Target, a DUF47 family protein from a Euryarchaeota archaeon (possibly a single domain of it): MRKDVDMFDRMGGRRKITDRLFPVKYDFYAMLREQADHTVRGVASFISWLERGDLSDPIELVREEQSADDFRHLMEDRLMEAFTTPFDRQDIYQLSRQVDYILNHCLSTSIEMRAFKVYPNGPIMRMSQAIMEGIKEISGAVHVMERDNLLAEAMIADMRRWEREIDSIYVEAMVDAFQNEDPITILKEREIYRHLRDAGKMLSVTLDILHRIIVGIP

Starting design, a 63-residue minibinder: SRFRLTKDEIRELVKAMAKSDNSDAVDDVLLKVILAPRRAASSGGDSEAARKAFVDAVLELLS

The predicted pose of the binder on its target:
């Protein structure tokens, strides 16, 4: 049974002088749970921003994205320091990057919507809500996978569901966008829809990595 | 000399553009589709043949 030493130090505690003399153990399962929580909050802030509907400065979303990105860098630093990891280092690294990339697409969407003055619409809301459902599914599996890998696997059994749903919304949104007589408006809307579609692809990539991790847990 | 694509034709093109790795071809197709006439599609056989030829040519660019 491995002791949970220095749980608070892994998130933001100052390292003590004695840590330089002895190996420091990191709880990567806990760190992945924390990163998933950051991402869920970030996507929630994006959806709240969309619901306001006024294209205001997305201050909360920017802050959440920066916090998630800082945590990802902390994870990467600790992966370089750790002597052992609970599973493949590359899988920890890739899962962390892919989860952060989803939030990055949400931020890019908000920035471009403001720049192009593309207001929230039905397709934007529906694709964004599907992204939230996908990230909640990822977070749920991450939260249980250490203690119950069979439950975690069952939670993500259909790894392509959310990408398929988002692709369907994207295709119909683009069909409707091409009805516009103004080419510039079509191009602006396409850029917004493409960001959200790309986030859907990242959900599937993330779920593939997560599935590989889960089935490798003894 | 231009014509309006049906929603089903646009849907086929959107799916093909989304799957293509050739970004230059996708940009070319996107501009061709955007600049197509916005008039209602004619029901005549020549109009349907012209739309089919356009869709086939554009899909070839994406392959």
């Amino acid at each position: 049974m491995r002791k949970d030493v220095d749980m608070f130090d892994r998130m933001g505690g100052r390292r003590k002088i004695t840590d330089r003399l002895f190996p420091v153990k990191y709880d990567f399962y806990a760190m992945l749970r924390e990163q998933a929580d950051h991402t869920v909050r970030g996507v929630a802030s994006f959806i709240s921003w969309l619901e306001r509907g006024d294209l205001s400065d997305p201050i909360e979303l920017v802050r959440e994205e920066q916090s998630a990105d800082d945590f990802r860098h902390l994870m990467e630093d600790r992966l370089m320091e750790a002597f052992t990891t609970p599973f493949d280092r590359q899988d920890i690294y890739q899962l962390s990057r892919q989860v952060d990339y989803i939030l990055n697409h949400c931020l890019s969407t908000s920035i471009e919507m403001r720049a192009f003055k593309v207001y929230p619409n039905g397709p934007i809301m529906r694709m964004s809500q599907a992204i939230m459902e996908g990230i909640k599914e990822i977070s749920g599996a991450v939260h249980v996978m250490e203690r119950d890998n069979l439950l975690a696997e069952a939670m993500i059994a259909d790894m392509r569901r959310w990408e398929r749903e988002i692709d369907s919304i994207y295709v119909e949104a683009m069909v409707d966008a091409f009805q516009n007589e103004d080419p510039i408006t079509i191009l602006k809307e396409r850029e917004i829809y493409r960001h959200l579609r790309d986030a859907g692809k990242m959900l599937s990539v993330t779920l593939d990595i997560l599935h590989r991790i889960i089935v490798g847990i003894p | 000399s231009r014509f309006r694509l049906t929603k089903d034709e646009i849907r086929e093109l959107v799916k093909a553009m989304a799957k293509s790795d050739n970004s230059d071809a996708v940009d070319d197709v996107l501009l061709k589709v955007i600049l197509a006439p916005r008039r209602a599609a004619s029901s005549g056989g020549d109009s349907e043949a012209a739309r089919k030829a356009f869709v086939d040519a554009v899909l070839e660019l994406l392959s």

The site lay on a helical face of the target, where V171, M174, V175, F178, P183, I186 and L187 formed a hydrophobic patch bordered by charged residues such as E172, E181, R190 and R197. The binder met it with K7, I10, R11, V14, K15 and A18 from helix 1, and L30, V33, I34 and R38 from helix 2. Below, residues numbered up to 63 are the binder's, and all higher numbers are the target's. Every structure and binding effect here was computed, and none was measured in a laboratory.

## Variant 1: R11Y and V14Y

With R11Y and V14Y, the complex was predicted to weaken relative to the starting design. R11 had lain against V171 and V175 and formed a salt bridge with E172, while V14 sat among V171, M174 and F178. The variant could not be placed reliably, so its contacts are unknown. Tyrosine cannot replace arginine's charge, and it may have been too bulky for the space around V14.

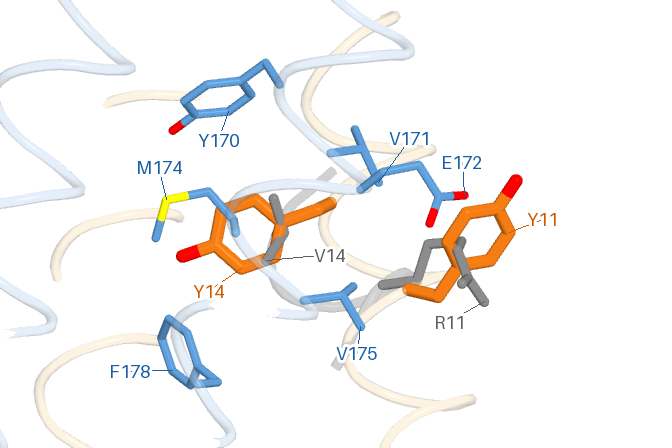
R11Y and V14Y beside target Y170, V171, E172, M174, V175 and F178, with old side chains gray, new ones orange and target residues blue. Each close-up shows one of several predicted models, with close polar atoms joined by dashes; the text counts only contacts that most of the models share.

## Variant 2: K15A

After K15A, the modelled interface was less stable. The lysine had rested against V171, whereas alanine made no lasting contact. Lysine's methylene chain can cover a hydrophobic neighbour, and that cover was probably what went missing.

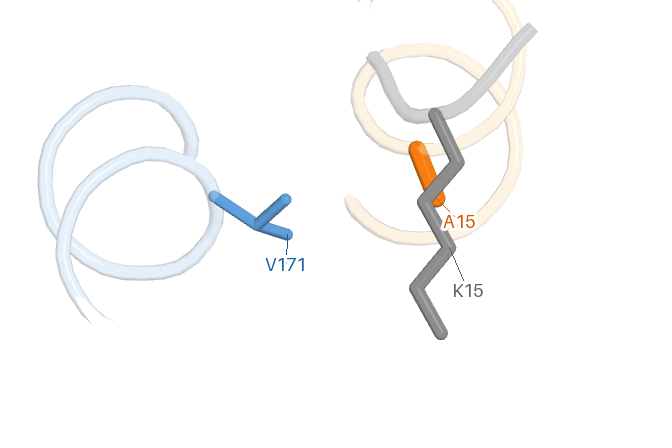
K15A with target V171.

## Variant 3: I34G

I34G came out far behind the starting design in predicted binding. I34 had reached from helix 2 to F178, P183, I186 and L187, and with glycine there the binder found no dependable position. Glycine removes all that hydrophobic surface and also tends to loosen a helix, so both effects may have contributed.

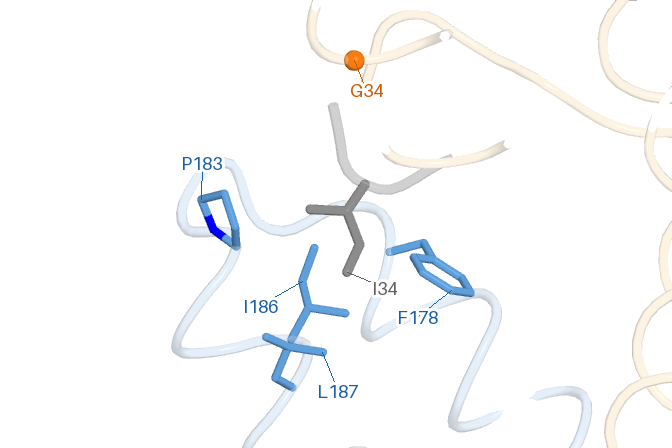
I34G, laid onto the earlier design's pose, with target F178, P183, I186 and L187.

## Variant 4: I10L

When the binder carried I10L, its predicted affinity rose, and this variant became the current lead. Leucine touched V175 and F178 just as isoleucine had, while the R38 salt bridge to E181 disappeared. The contacts do not explain the gain, though leucine's different branching may fit better, and it generally suits helices well.

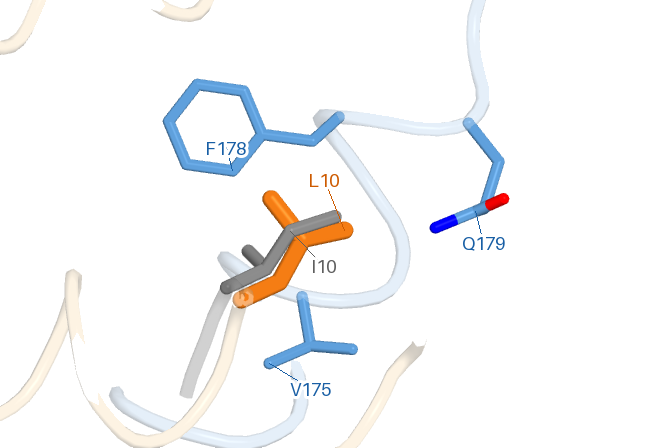
I10L with target V175, F178 and Q179.

## Variant 5: K7M and R11E

Owing to K7M and R11E, the modelled complex weakened greatly. Methionine kept K7's contact with V175 but not the salt bridge that K7 made to D176 in the current lead. E11 lost the bridge to E172 and only grazed V171 and V175. V14 also left Y170, and a new D27–R190 bridge did not compensate. Removing positive charge and adding negative charge beside an acidic edge probably hurt.

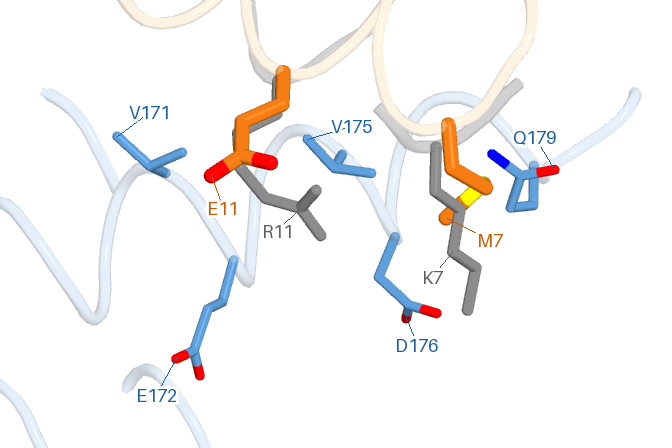
K7M and R11E with target V171, E172, V175, D176 and Q179.

## Variant 6: K15R and L35A

The interface after K15R and L35A was predicted to be more stable, and both mutations were carried forward. Arginine retained lysine's contact with V171, while alanine gave up the one that L35, in helix 2, had made with P183. K7 and L10 now reached Q179, and the R4 salt bridge to E181 was lost. The binder may have settled a little differently, but neither mutation can be credited alone.

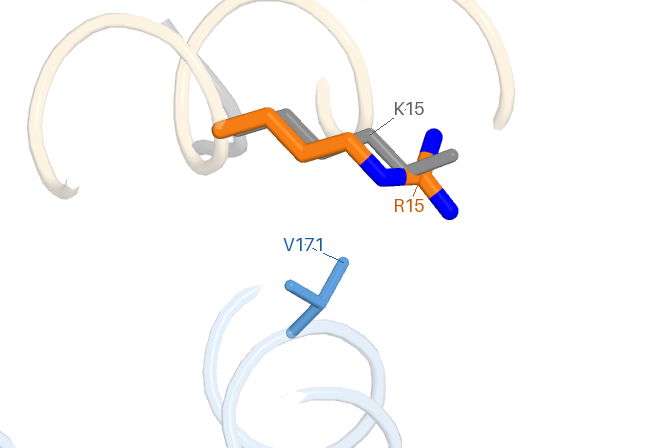
K15R with target V171.

## Variant 7: K7A and L10E

K7A with L10E was a large predicted step back from the current lead. Both original residues had contacted V175 and Q179, and L10 also met F178. No trustworthy binding arrangement emerged. Placing a carboxylate against valine and phenylalanine would be costly, and shortening K7 may have added to the loss.

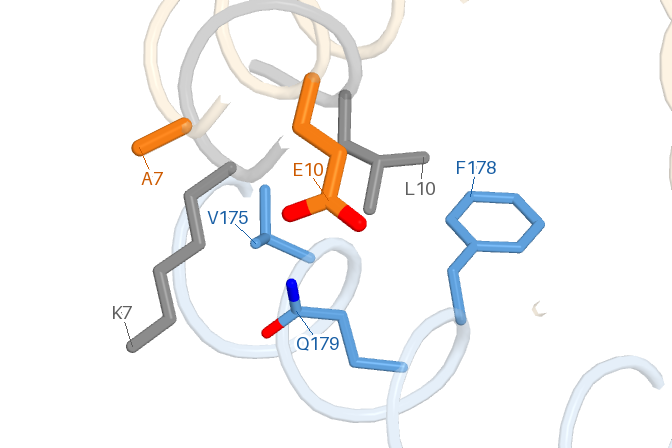
K7A and L10E, laid onto the earlier design's pose, with target V175, F178 and Q179.

## Variant 8: A18T and D27A

With the binder carrying A18T and D27A, expected affinity fell steeply. A18 had only brushed Y170, R197 and K201, and threonine made firmer contact with R197. In helix 2, alanine lost D27's faint contact with R190. These small changes hardly explain the drop; threonine's poor helix propensity or the loss of an acid near R190 might.

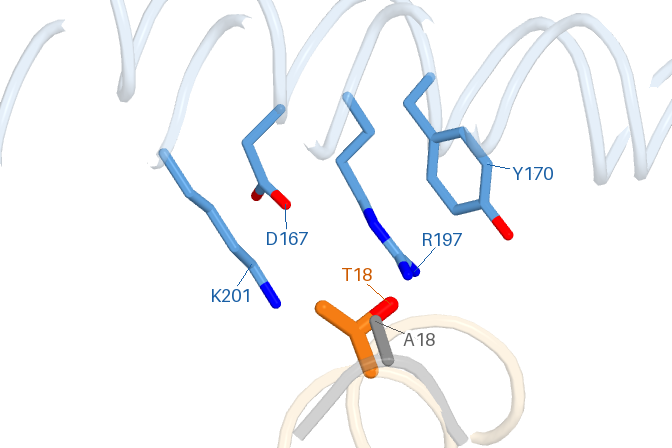
A18T with target D167, Y170, R197 and K201.

## Variant 9: L10Q and R11F

Following L10Q and R11F, the complex was computed to be much weaker. Its geometry was too uncertain to assign contacts. Glutamine introduced a polar amide where leucine had met V175 and F178, and phenylalanine could not reproduce R11's salt bridge to E172. Either mismatch could have been responsible.

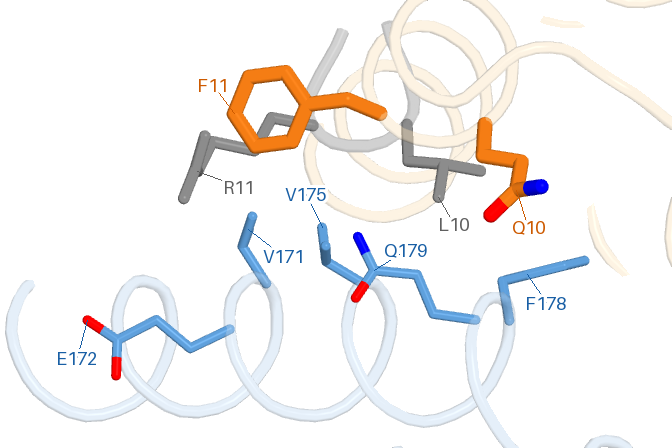
L10Q and R11F with target V171, E172, V175, F178 and Q179.

## Variant 10: R11A and R15A

R11A and R15A left the predicted interface far less stable. A11 lost the E172 bridge and scarcely reached V171 and V175, while A15 lost V171. The K7 and L10 contacts with Q179 went too, as did that of M17 with F178. New hydrogen bonds, from the A18 backbone to R197 and from R38 to the E181 backbone, did not make up for this. The arginines probably supplied hydrophobic cover as well as charge.

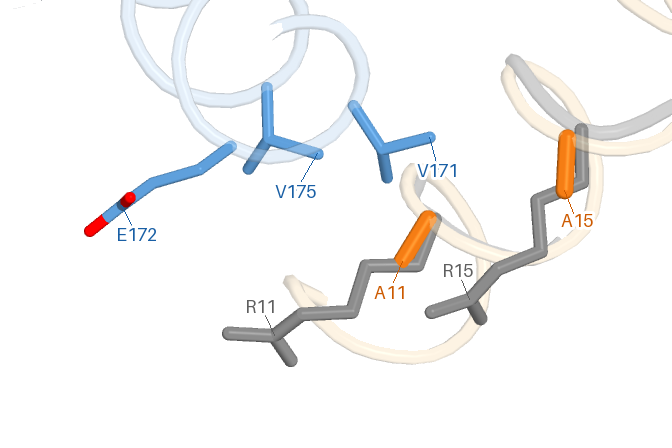
R11A and R15A with target V171, E172 and V175.

## Variant 11: L10Y and R15L

For L10Y with R15L, predicted binding fell well short of the current lead. The binder had no well-defined placement, so any contacts replacing L10's with V175, F178 and Q179, or R15's with V171, are unknown. Tyrosine may have crowded position 10, and leucine lacks arginine's reach and charge.

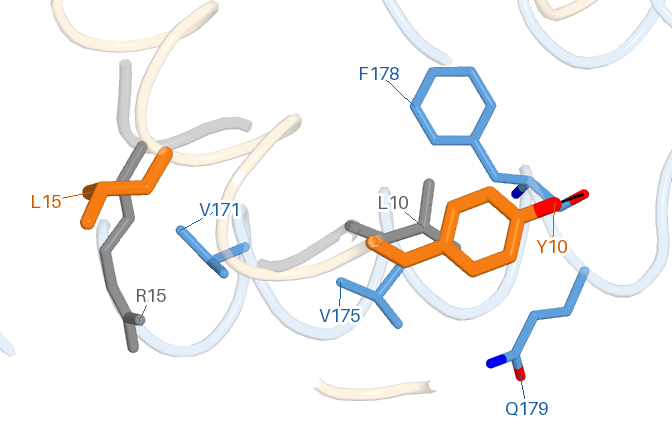
L10Y and R15L with target V171, V175, F178 and Q179.

## Variant 12: D27N and L30N

Once the binder carried D27N and L30N, its computed affinity dropped sharply. N27 gained a hydrogen bond to R190. N30 still touched F178 and R190 but lost leucine's contact with L187, and helix 1 lost its Q179 contacts and the M17 contact with F178. A polar amide in this hydrophobic cluster probably cost more than the hydrogen bond returned.

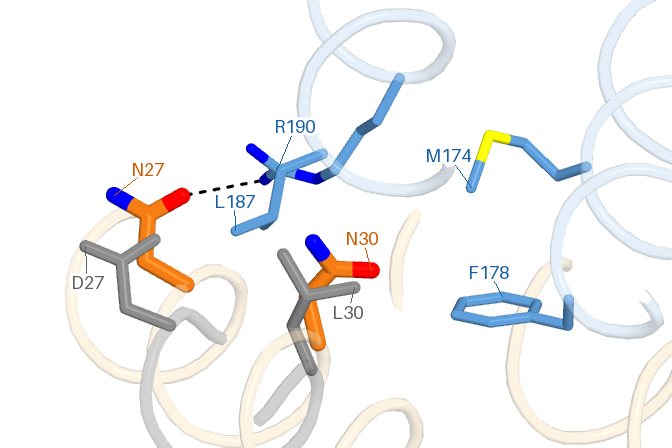
D27N and L30N with target M174, F178, L187 and R190.

## Variant 13: R38Y

Owing to R38Y, the predicted complex weakened. R38 had no persistent target contact in the current lead, whereas tyrosine hydrogen-bonded to the E181 backbone, and R2 gained a salt bridge to E181. However, K7 and L10 lost Q179, which suggests that the gains at this edge came at the expense of helix 1's fit.

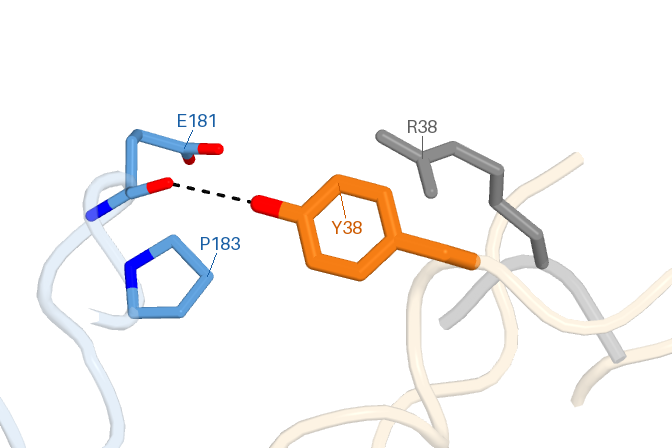
R38Y with target E181 and P183.

## Variant 14: V29T and I34V

After V29T and I34V, the modelled interface was much less stable. Position 29 made no sustained target contact either way. V34 kept F178, P183 and I186 but no longer reached L187. Together with I34G, this suggests that position 34 needs isoleucine's length, although T29 may also have disturbed helix 2.

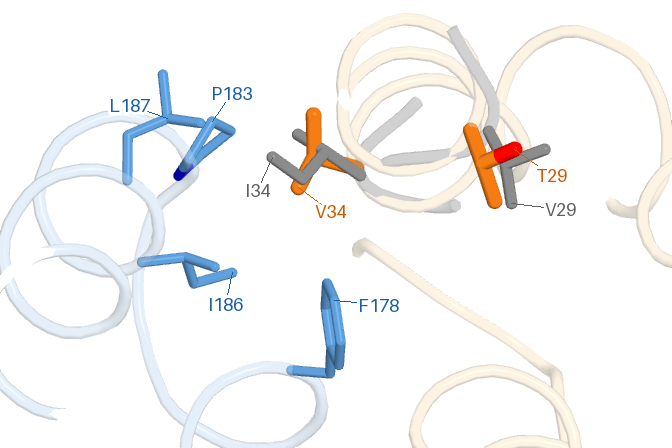
V29T and I34V with target F178, P183, I186 and L187.

## Variant 15: V14L

V14L marked a large predicted regression from the current lead. Valine had nestled among Y170, V171, M174 and F178; leucine kept only M174 and picked up V175. R11 lost V175 and M17 lost F178, although D27 gained a bridge to R190. The larger side chain apparently did not fit and displaced its neighbours, consistent with the result for the variant containing V14Y.

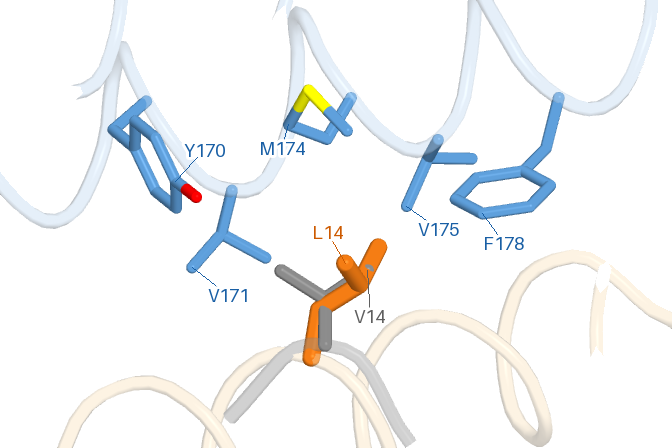
V14L with target Y170, V171, M174, V175 and F178.

## Variant 16: P37Q

When the binder carried P37Q, expected affinity rose, and the mutation joined the current lead. Proline had made no regular target contact, and glutamine only skimmed F178 and Q179, but neighbouring R38 now lay against P183. Removing a proline may have let this part of helix 2 sit more comfortably.

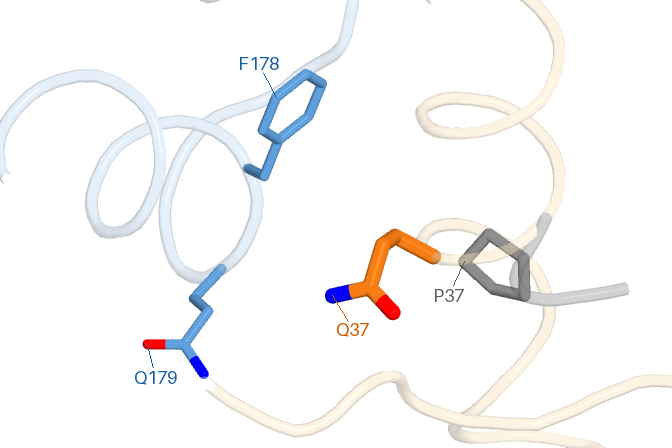
P37Q with target F178 and Q179.

## Variant 17: A18M and S47D

With A18M and S47D, the complex was predicted to strengthen, and both were kept. Methionine preserved the backbone hydrogen bond that A18 was making to R197 and added contacts with D167, Y170, V171 and R197. Loop position 47 stayed clear of the target. The long, flexible methionine is the likelier cause, since it can spread over surface that shorter side chains miss, but it was not tested alone.

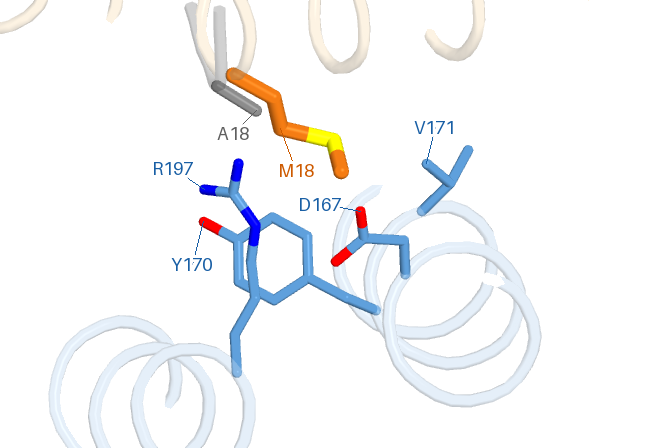
A18M with target D167, Y170, V171 and R197.

## Variant 18: R11Y and L30V

The interface after R11Y and L30V was predicted to be less stable. Y11 still covered V171 and V175 but lost E172 and its salt bridge. V30 kept F178 and R190 but lost L187, which L31 now touched; D27 bridged to R190, and K7 left Q179. Either mutation could account for the decline. Because the binder could still be placed with Y11, V14Y is the likelier source of the uncertain placement in variant 1.

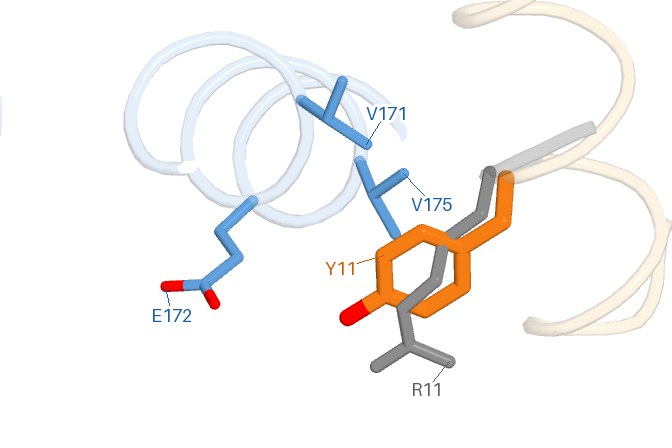
R11Y with target V171, E172 and V175.

## The best design

Variant 17 was the best overall, combining I10L, K15R, A18M, L35A, P37Q and S47D. Its interface was modelled with confidence, and its predicted binding was far better than the starting design's.

Final sequence: SRFRLTKDELRELVRAMMKSDNSDAVDDVLLKVIAAQRRAASSGGDDEAARKAFVDAVLELLS

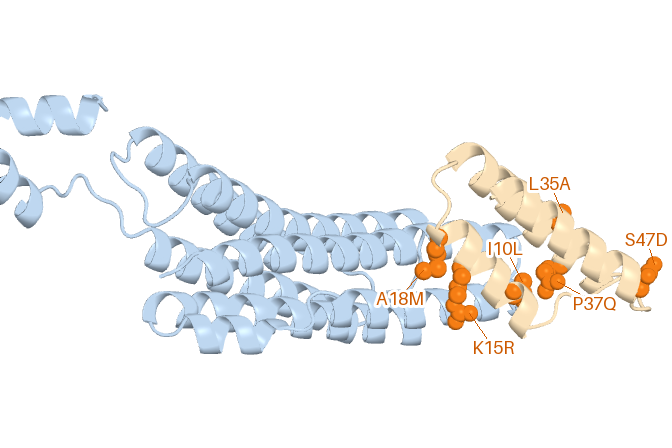
The whole final complex, with the target pale blue, the binder pale orange and side chains that differ from the start as orange spheres.

## What this target wants

The predictions favored closely fitted hydrophobic side chains around target F178: leucine at binder position 10, a compact valine at 14, leucine at 30 and isoleucine at 34, supported by M17 and V33. Positions 30 and 34 appeared to need enough length to reach L187. Along the target's V171 and V175, the preference was for long, basic residues at 7, 11 and 15, whose stems cover those valines, with R11 also pairing with E172. Methionine at 18 and glutamine in place of proline at 37 were favored at the margins, the former only in combination with S47D.

The predictions argued against polar or charged groups at 10 and 30, aromatic bulk at 10, anything larger than valine at 14, shortening 15, 30 or 34, and removing the positive charge at 11, although much of this rests on paired mutations. New peripheral hydrogen bonds and salt bridges did not rescue variants that had lost hydrophobic fit.